# Shaping a nanobody against a DUF721 domain

The target is a bacterial DUF721 domain-containing protein.

Target sequence: MHRRWMMPETIRGEMRPLGYLIELWASSLGIRKRLLEWRACCLWKEVVGEAIARHATAVGVQEGVLVVRVQSAPWRNELFFMKSDIVDKVNRKVGRKVIKDIRFIQ

Starting nanobody, numbered sequentially along the chain: QVQLVESGGGLVQAGGSLRLSCAASGSTISRFAVGWYRQAPGKQRDFLAVIFPAGATDYADSVKGRFTISRDNAKNTAYLQMNSLKVEDTAVYYCAAKNLSEGGYDYWGQGTQVTVSS

Here is the predicted structure of the unmutated complex.
């Protein structure tokens, strides 16, 4: 018994349950990802402001793509102009890069 | 640094029209959203209209159909065409500009008086 901290060797002794822990960890990451995507969707009005929110509604997130419904062609064109700024603001408010693009639908 | 100067205000009869101008100097406002607001004595400043860089617009319900916002980027100027004016439209009218790309600074003009007589 030379050093109290023999933790590296003891930690390796858990290797057999590691596959189970990796699956639990991966499942919680999937839940966390969906929660962060939901938060990104809910931040739409705060990020873009009332004027834009009256003409464009966030309806969901699909594989990191924020889906926004916009029926007006002028507003769809305007939002294409603003896309990268909106993505950056949403991700900053969420606290990590959850959204990589915005897709506009009718 | 952007300076905004409103002009075109004055006295007008009810039912009449005025066109307000918001001339910008210091920098181009082509990438700014430009809005018009008004404030009557003792009241809060009210939103009227906004125009975005690519030309999309939004209006307050109280002025929709009577007021039209426009911009001329070559002249670095925005306009508010006010038709069918009512006594209730009497106020100081302000333009404001916000850069949508960065910072989000609000620049305000000093205001122009519009008085609508019955």
């Amino acid at each position: 018994m030379h050093r109290r901290w023999m933790m590296p060797e003891t930690i390796r002794g858990e290797m057999r349950p590691l596959g189970y822990l990796i699956e639990l960890w991966a499942s919680s990451l999937g839940i966390r990802k969906r929660l962060l995507e939901w938060r990104a969707c809910c931040l739409w009005k705060e990020v873009v402001g009332e004027a834009i929110a009256r003409h464009a509604t966030a309806v969901g997130v699909q594989e990191g793509v924020l889906v926004v419904r916009v029926q007006s062609a002028p507003w769809r064109n305007e939002l294409f102009f603003m896309k990268s700024d909106i993505v950056d603001k949403v991700n900053r408010k969420v606290g990590r890069k959850v959204i990589k693009d915005i897709r506009f639908i009718q | 640094q952007v300076q905004l100067v409103e002009s075109g205000g004055g006295l007008v009869q009810a039912g009449g029209s005025l066109r307000l101008s918001c001339a910008a100097s210091g920098s181009t406002i082509s990438r700014f959203a430009v809005g018009w607001y008004r404030q009557a004595p003792g009241k809060q400043r009210d939103f009227l209209a906004v125009i975005f860089p690519a030309g999309a617009t939004d209006y307050a319900d109280s002025v929709k159909g009577r007021f039209t916002i426009s911009r001329d980027n070559a002249k670095n100027t925005a306009y508010l065409q006010m038709n069918s004016l009512k006594v209730e439209d009497t106020a100081v009218y302000y333009c404001a500009a916000k850069n949508l790309s960065e910072g989000g600074y609000d620049y305000w003009g000093q205001g122009t008086q519009v008085t609508v007589s019955s």

Every structure here is computed, and every binding outcome is a prediction drawn from a modelled interface rather than a measurement.

## The CDR2 and CDR3 loops

In the binder's CDR2, Phe52 lies against target Ala51, Ile52, Trp75 and Glu78, while Ala54 touches Glu78 and hydrogen-bonds to it through the backbone. Do Phe52→Tyr and Ala54→Leu weaken or strengthen the grip?

Result: They greatly strengthen the predicted grip, and this design becomes the incumbent, the best so far and the base for further replacements. Tyr52 trades target Ala51 for Met82, Leu54 adds target Asn77 and Phe81, and binder Arg31 gains a salt bridge to target Asp85. Extra nonpolar burial probably outweighs binder Lys98 nearing the like-charged target Lys89, though neither replacement can be credited alone.

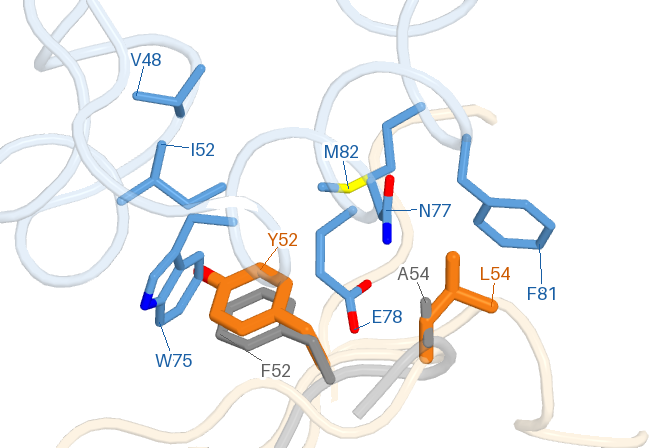
Phe52→Tyr and Ala54→Leu, with old side chains gray, new ones orange, and target residues including Trp75, Glu78, Phe81 and Met82 blue. Dashes in these pictures mark polar contacts in a single prediction; the text follows the consensus of the predictions, so the two can differ.

Binder Leu54 now rests on target Asn77, Glu78 and Phe81, while Gly104 in CDR3 grazes target Lys89. Say we introduce Leu54→Pro and Gly104→Ser. Gain, loss, or no real change?

Result: A large predicted loss, so the incumbent stays. No reliable bound arrangement emerges. Proline has no amide hydrogen and restricts the backbone, so it may spoil the hydrogen bonding to target Glu78, although the serine could contribute.

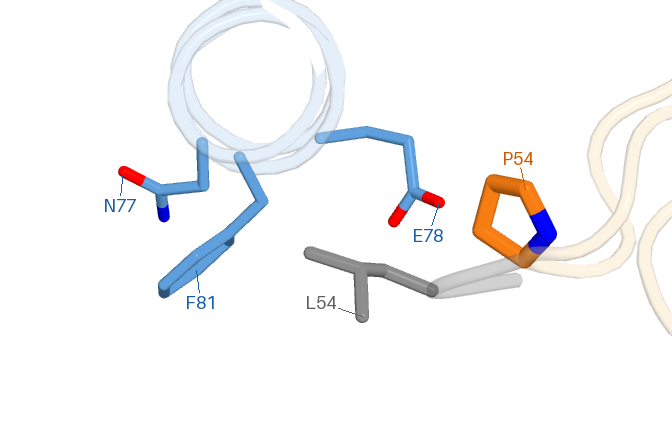
Leu54→Pro beside target Asn77, Glu78 and Phe81.

In CDR3, binder Leu100 touches target Met82, and Gly103 has no lasting partner. Do Leu100→Tyr and Gly103→Asp disrupt association with the target?

Result: No, predicted association is about the same, and neither is kept. Tyr100 retains target Met82 and hydrogen-bonds to the backbone of target Val48, while Asp103 forms a salt bridge with target Arg92. These polar bonds may only repay the cost of shedding water.

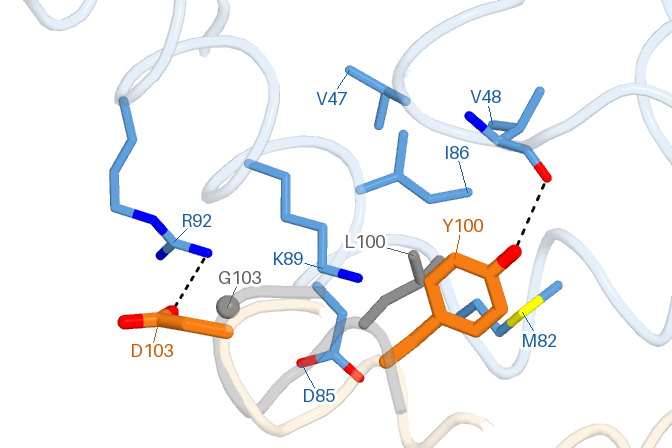
Leu100→Tyr and Gly103→Asp near target Val48, Met82 and Arg92.

## Around target Trp75 and Glu78

Binder Asp58 touches target Ala51, forms a salt bridge with target Arg54 and hydrogen-bonds to target His55. Binder Leu54 covers target Asn77, Glu78 and Phe81. Do Leu54→Tyr and Asp58→Ala compromise binding relative to the incumbent?

Result: Yes, predicted binding suffers badly, and the binder cannot be placed with confidence. Alanine cannot make the aspartate's polar bonds, and tyrosine may be too bulky for the leucine's spot. Either could be responsible.

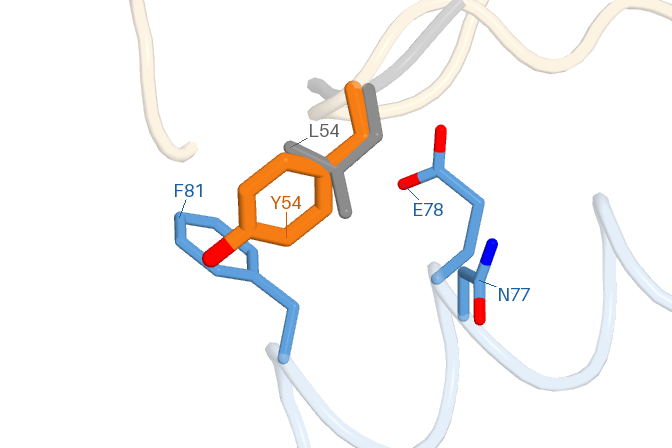
Leu54→Tyr, laid onto the earlier design's pose, with target Asn77, Glu78 and Phe81.

Binder Tyr52 sits among target Ile52, Trp75, Glu78 and Met82. Would Tyr52→His strengthen the grip?

Result: No, the predicted grip is far weaker, with no dependable model of the complex. This single replacement shows how sensitive the position is. Histidine's ring is probably too small and polar for these largely hydrophobic surroundings.

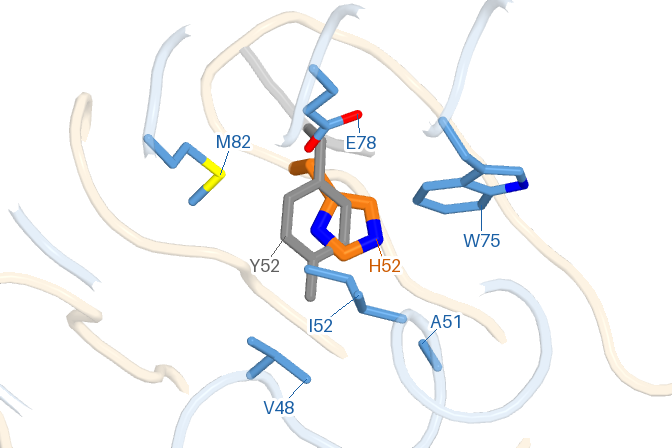
Tyr52→His among target Ile52, Trp75, Glu78 and Met82.

Binder Pro53 leans on target Phe81, and binder Ala56 meets target Trp75 and Glu78, bonding to the latter through its backbone. Do Pro53→His and Ala56→Val loosen or tighten the hold?

Result: They loosen the predicted hold sharply. His53 adds target Met82 and a backbone bond to Glu78, and Val56 reaches target Pro74. However, binder positions 55 and 56 lose their backbone bonds to Glu78, and binder Arg31 leaves target Phe81 and Asp85. The larger side chains seem to unseat the loop.

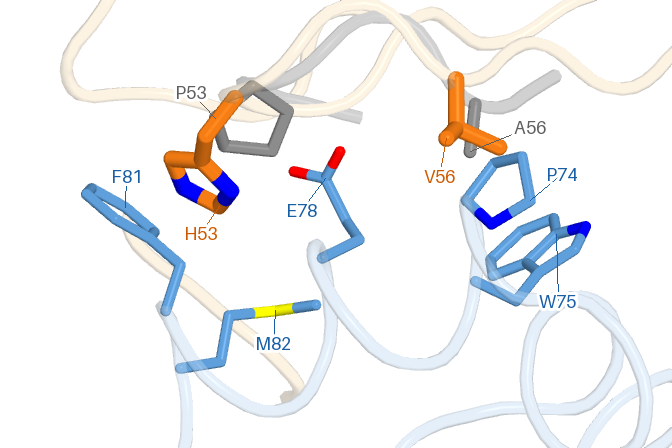
Pro53→His and Ala56→Val with target Pro74, Trp75, Glu78, Phe81 and Met82.

Binder Leu54 and Ala56 both bond to target Glu78 through the backbone, while touching target Phe81 and Trp75 respectively. Suppose we make Leu54→Val and Ala56→Ile. Is that a gain, a loss, or neither?

Result: A heavy predicted loss, leaving no trustworthy pose to inspect. Both new side chains branch right beside the backbone, which may distort the turn that holds target Glu78.

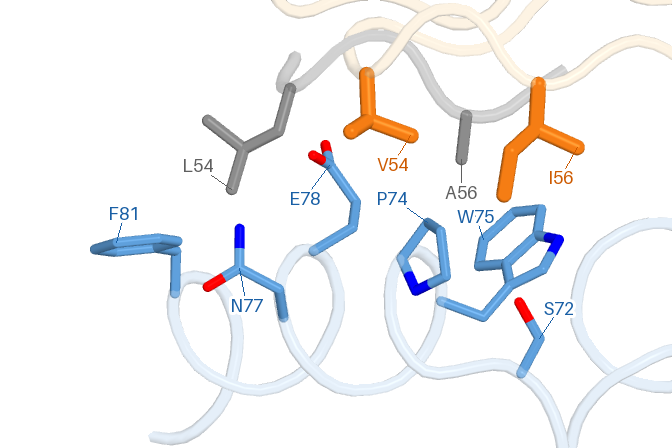
Leu54→Val and Ala56→Ile near target Pro74, Trp75, Glu78 and Phe81.

## The patch around target Met82

Binder Leu100 contacts only target Met82, and binder Ala56 sits against target Trp75 and Glu78. Do Ala56→Val and Leu100→Trp disturb the association?

Result: No, modelled association is essentially unchanged, and the incumbent stays. Trp100 spreads over target Val47, Val48, Ile52, Met82, Asp85, Ile86 and Lys89. Val56 keeps its backbone bond and adds target Pro74, while binder Leu54 loses target Asn77. Both replacements could be neutral, or their effects could cancel.

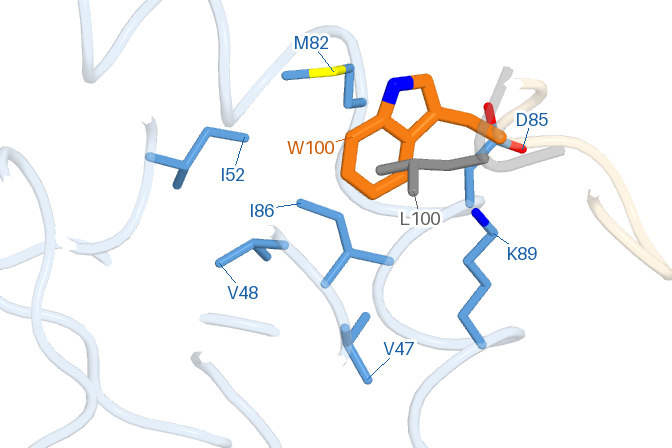
Leu100→Trp against target Val47, Val48, Ile52, Met82, Asp85, Ile86 and Lys89.

The incumbent still has Leu100 resting on target Met82. Does Leu100→Trp alone compromise binding?

Result: No, it is a predicted improvement, and this design becomes the incumbent. Trp100 contacts target Val48, Met82 and Ile86, and its broad indole probably buries more hydrophobic surface. Binder Thr57 gains a backbone bond to target Trp75, and binder Lys98 moves away from target Lys89, though the binder's Arg31 salt bridge is lost. By comparison, Val56 appears to offset the tryptophan's benefit in the previous design.

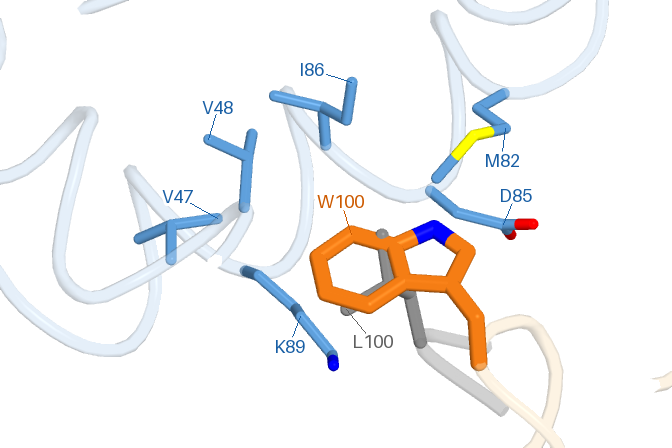
Leu100→Trp with target Val48, Met82 and Ile86.

Binder Trp100 now covers target Val48, Met82 and Ile86, and binder Tyr52 meets target Ile52, Trp75, Glu78 and Met82. Would Tyr52→Leu and Trp100→Phe improve the grip?

Result: No, the predicted grip weakens. Phe100 touches a wider set of target residues, adding Val47, Ile52 and Asp85, but Leu52 misses target Met82 and binder Thr57 loses its bond to target Trp75. The smaller side chains may fill their sites less snugly, even while touching more neighbours.

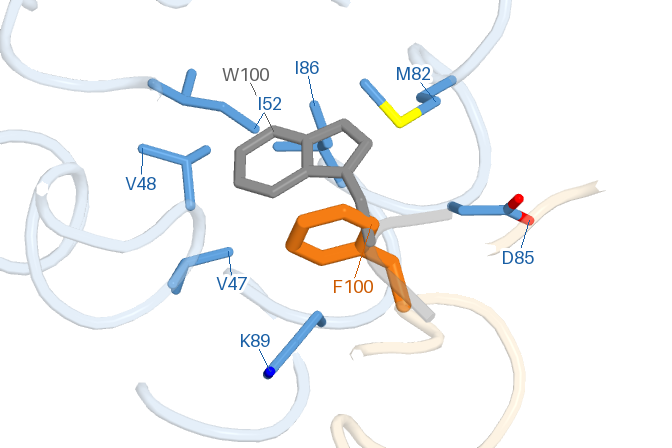
Trp100→Phe, with the old binder laid onto the new pose, near target Val48, Met82 and Ile86.

In this incumbent, Pro53 only brushes target Glu78, while Trp100 lies on target Val48, Met82 and Ile86. Do Pro53→Arg and Trp100→Phe weaken or strengthen binding?

Result: They weaken predicted binding greatly. Arg53 touches target Phe81 and makes a backbone bond to Glu78, but Phe100 retains only target Met82. Reduced hydrophobic cover and a long, charged side chain beside Phe81 are both plausible costs.

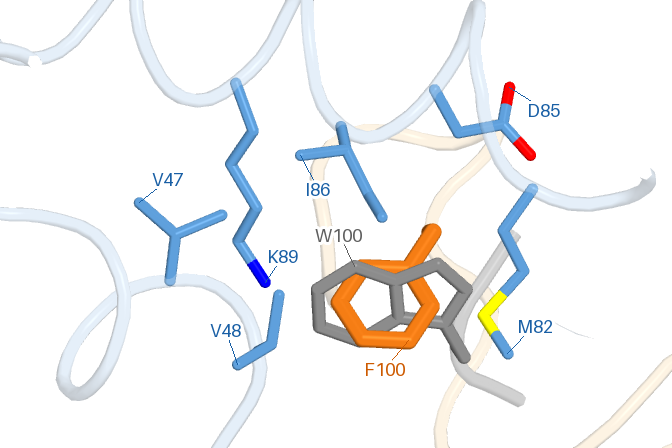
Trp100→Phe beside target Val48, Met82 and Ile86.

## Along the CDR2 turn

Binder Leu54 touches target Glu78 and Phe81, with a backbone bond to Glu78. Say we substitute its isomer, Leu54→Ile. Gain, loss, or no real change?

Result: A large predicted loss. Ile54 contacts target Trp75 and Glu78 but gives up Phe81 and the backbone bond, and binder Trp100 loses target Ile86. With size and hydrophobicity nearly equal, the likely cause is shape, since isoleucine branches closer to the backbone.

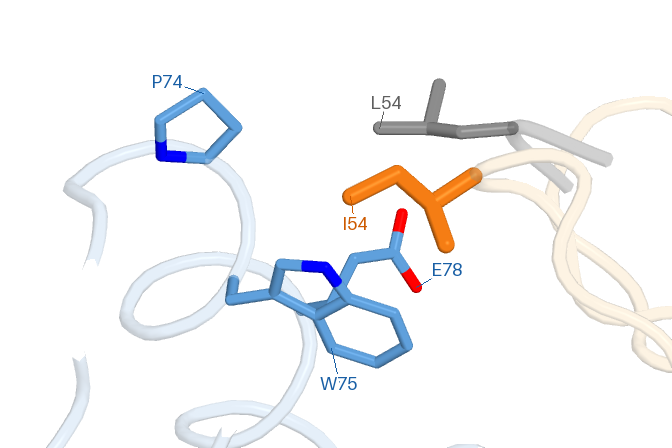
Leu54→Ile, with the old binder laid onto the new pose, near target Pro74, Trp75 and Glu78.

Binder Tyr52 nestles against target Ile52, Trp75, Glu78 and Met82, while its neighbour Pro53 hardly reaches Glu78. Do Tyr52→Phe and Pro53→Val disrupt association?

Result: No, predicted association improves, and both pass into the new incumbent. Phe52 keeps the same partners, suggesting that the hydroxyl is dispensable. Val53 rests on target Phe81 and bonds to Glu78 through its backbone. Valine may supply the amide hydrogen that proline lacks without the bulk of histidine or arginine, though its effect is not isolated.

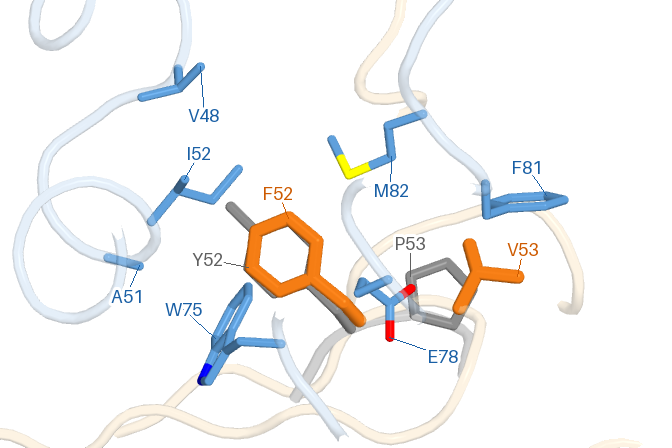
Tyr52→Phe and Pro53→Val with target Ile52, Trp75, Glu78, Phe81 and Met82.

The binder's restored Phe52 fits between target Ile52, Trp75, Glu78 and Met82. Does Phe52→Asn compromise binding relative to the incumbent?

Result: Yes, predicted binding falls steeply, and no convincing complex forms in the model. As with histidine, a smaller polar side chain seems unable to stand in for a hydrophobic ring.

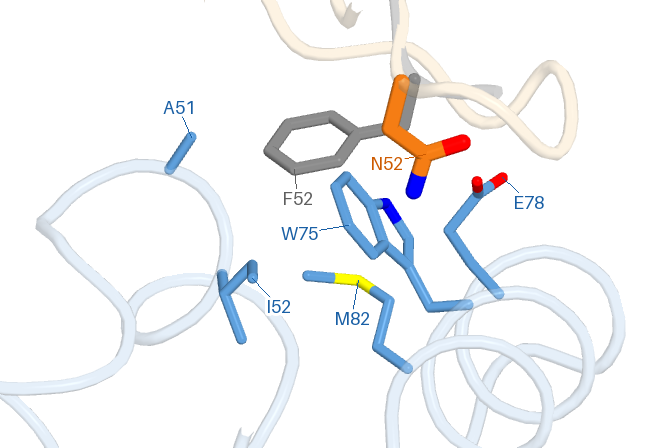
Phe52→Asn, laid onto the earlier design's pose, among target Ile52, Trp75, Glu78 and Met82.

Binder Thr57 makes a backbone hydrogen bond to target Trp75. Would Thr57→Ala strengthen the grip?

Result: No, predicted binding stays roughly where it is, and threonine remains. Ala57 makes the same bond, although binder Trp100 loses a contact that it has with target Ile52 in the incumbent. The side chain at 57 probably matters little because the main chain does the work.

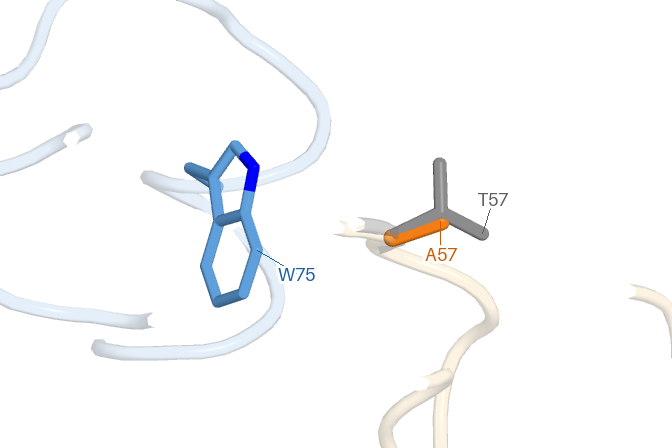
Thr57→Ala beside target Trp75.

## The CDR3 rim and the CDR2 core

In CDR3, binder Ser101 makes only glancing contact with target Asp85. Does Ser101→Met loosen or tighten the hold?

Result: Neither, the predicted hold is essentially unchanged, so serine stays. Met101 settles against target Asp85, while binder Trp100 loses target Val47. A nonpolar chain laid on a charged residue probably offers little reward.

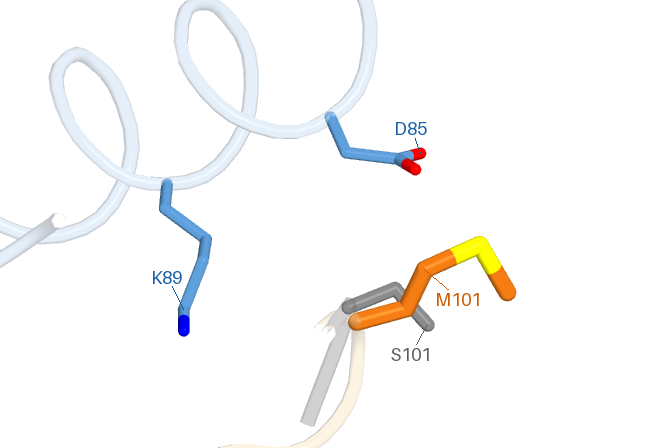
Ser101→Met near target Asp85 and Lys89.

Binder Phe52 contacts target Ile52, Trp75, Glu78 and Met82, while binder Asp58 engages target Ala51, Arg54 and His55. Suppose we make Phe52→Met and Asp58→Asn. Does binding gain, lose, or hold level?

Result: A large loss is predicted, with no well-defined placement on the target. Methionine is hydrophobic but lacks the flat ring, and asparagine resembles aspartate but lacks the charge for a salt bridge. Either difference, or both, may matter.

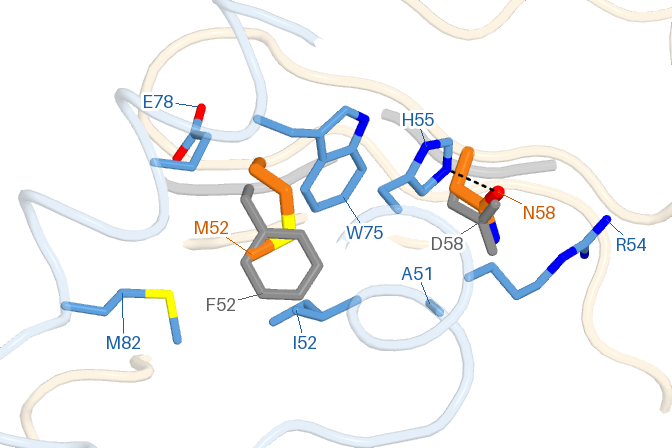
Phe52→Met and Asp58→Asn with target Ile52, Arg54, His55, Trp75 and Met82.

Binder Leu54 and Ala56 flank target Glu78 and touch target Phe81 and Trp75 respectively. Do Leu54→Ser and Ala56→Gly disrupt association?

Result: Yes, predicted association is severely disrupted, and the incumbent stands. The pose is too uncertain to read contacts from. Trimming both side chains removes nonpolar surface, and glycine may also make the turn too flexible.

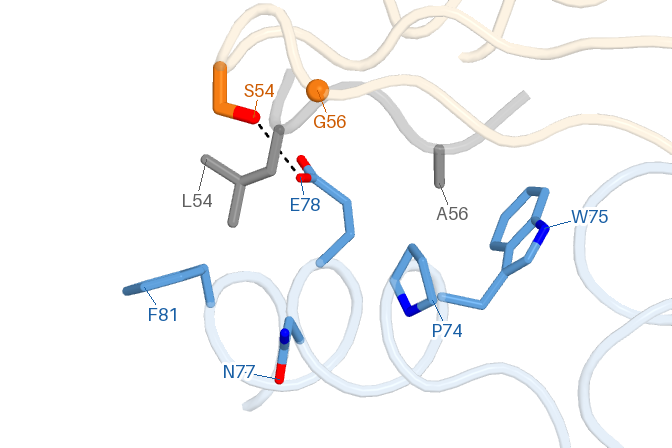
Leu54→Ser and Ala56→Gly near target Trp75, Glu78 and Phe81.

## What the target wants

The best design overall carries Pro53→Val, Ala54→Leu and Leu100→Trp, with position 52 back at phenylalanine. Its interface is modelled with confidence, and it is predicted to bind far better than the starting nanobody.

Final sequence: QVQLVESGGGLVQAGGSLRLSCAASGSTISRFAVGWYRQAPGKQRDFLAVIFVLGATDYADSVKGRFTISRDNAKNTAYLQMNSLKVEDTAVYYCAAKNWSEGGYDYWGQGTQVTVSS

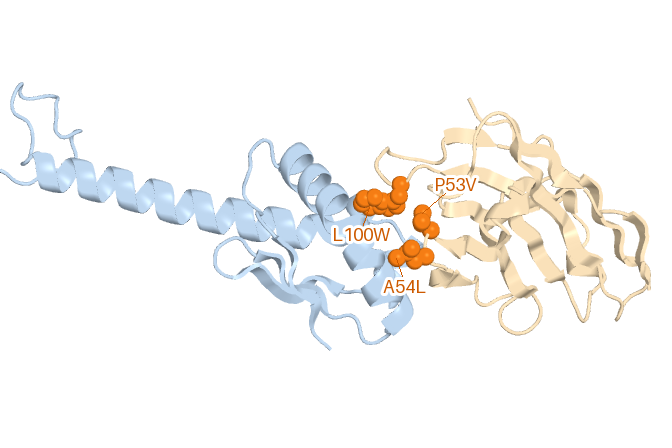
The whole final complex, with the target pale blue, the binder pale orange and the side chains that differ from the start as orange spheres.

The predictions favor a CDR2 whose backbone holds target Glu78 from binder positions 53 through 56, and target Trp75 from position 57. On that frame they favor phenylalanine or tyrosine at 52, valine at 53 and leucine at 54 against target Phe81, and a small alanine at 56. Aspartate at binder position 58 complements target Arg54 and His55, although it is never tested alone. In CDR3, they favor tryptophan at 100, covering the hydrophobic patch of target Val48, Met82 and Ile86.

The clearest things to avoid in the binder are smaller polar residues at 52 and isoleucine at 54. Paired replacements also argue, less directly, against bulky polar residues at 53, resizing 56 and removing the charge at 58. The replacements tried at 57, 101 and 103 bring no predicted benefit, so the advantage appears to lie in filling the hydrophobic sites while preserving the backbone bonds around target Glu78.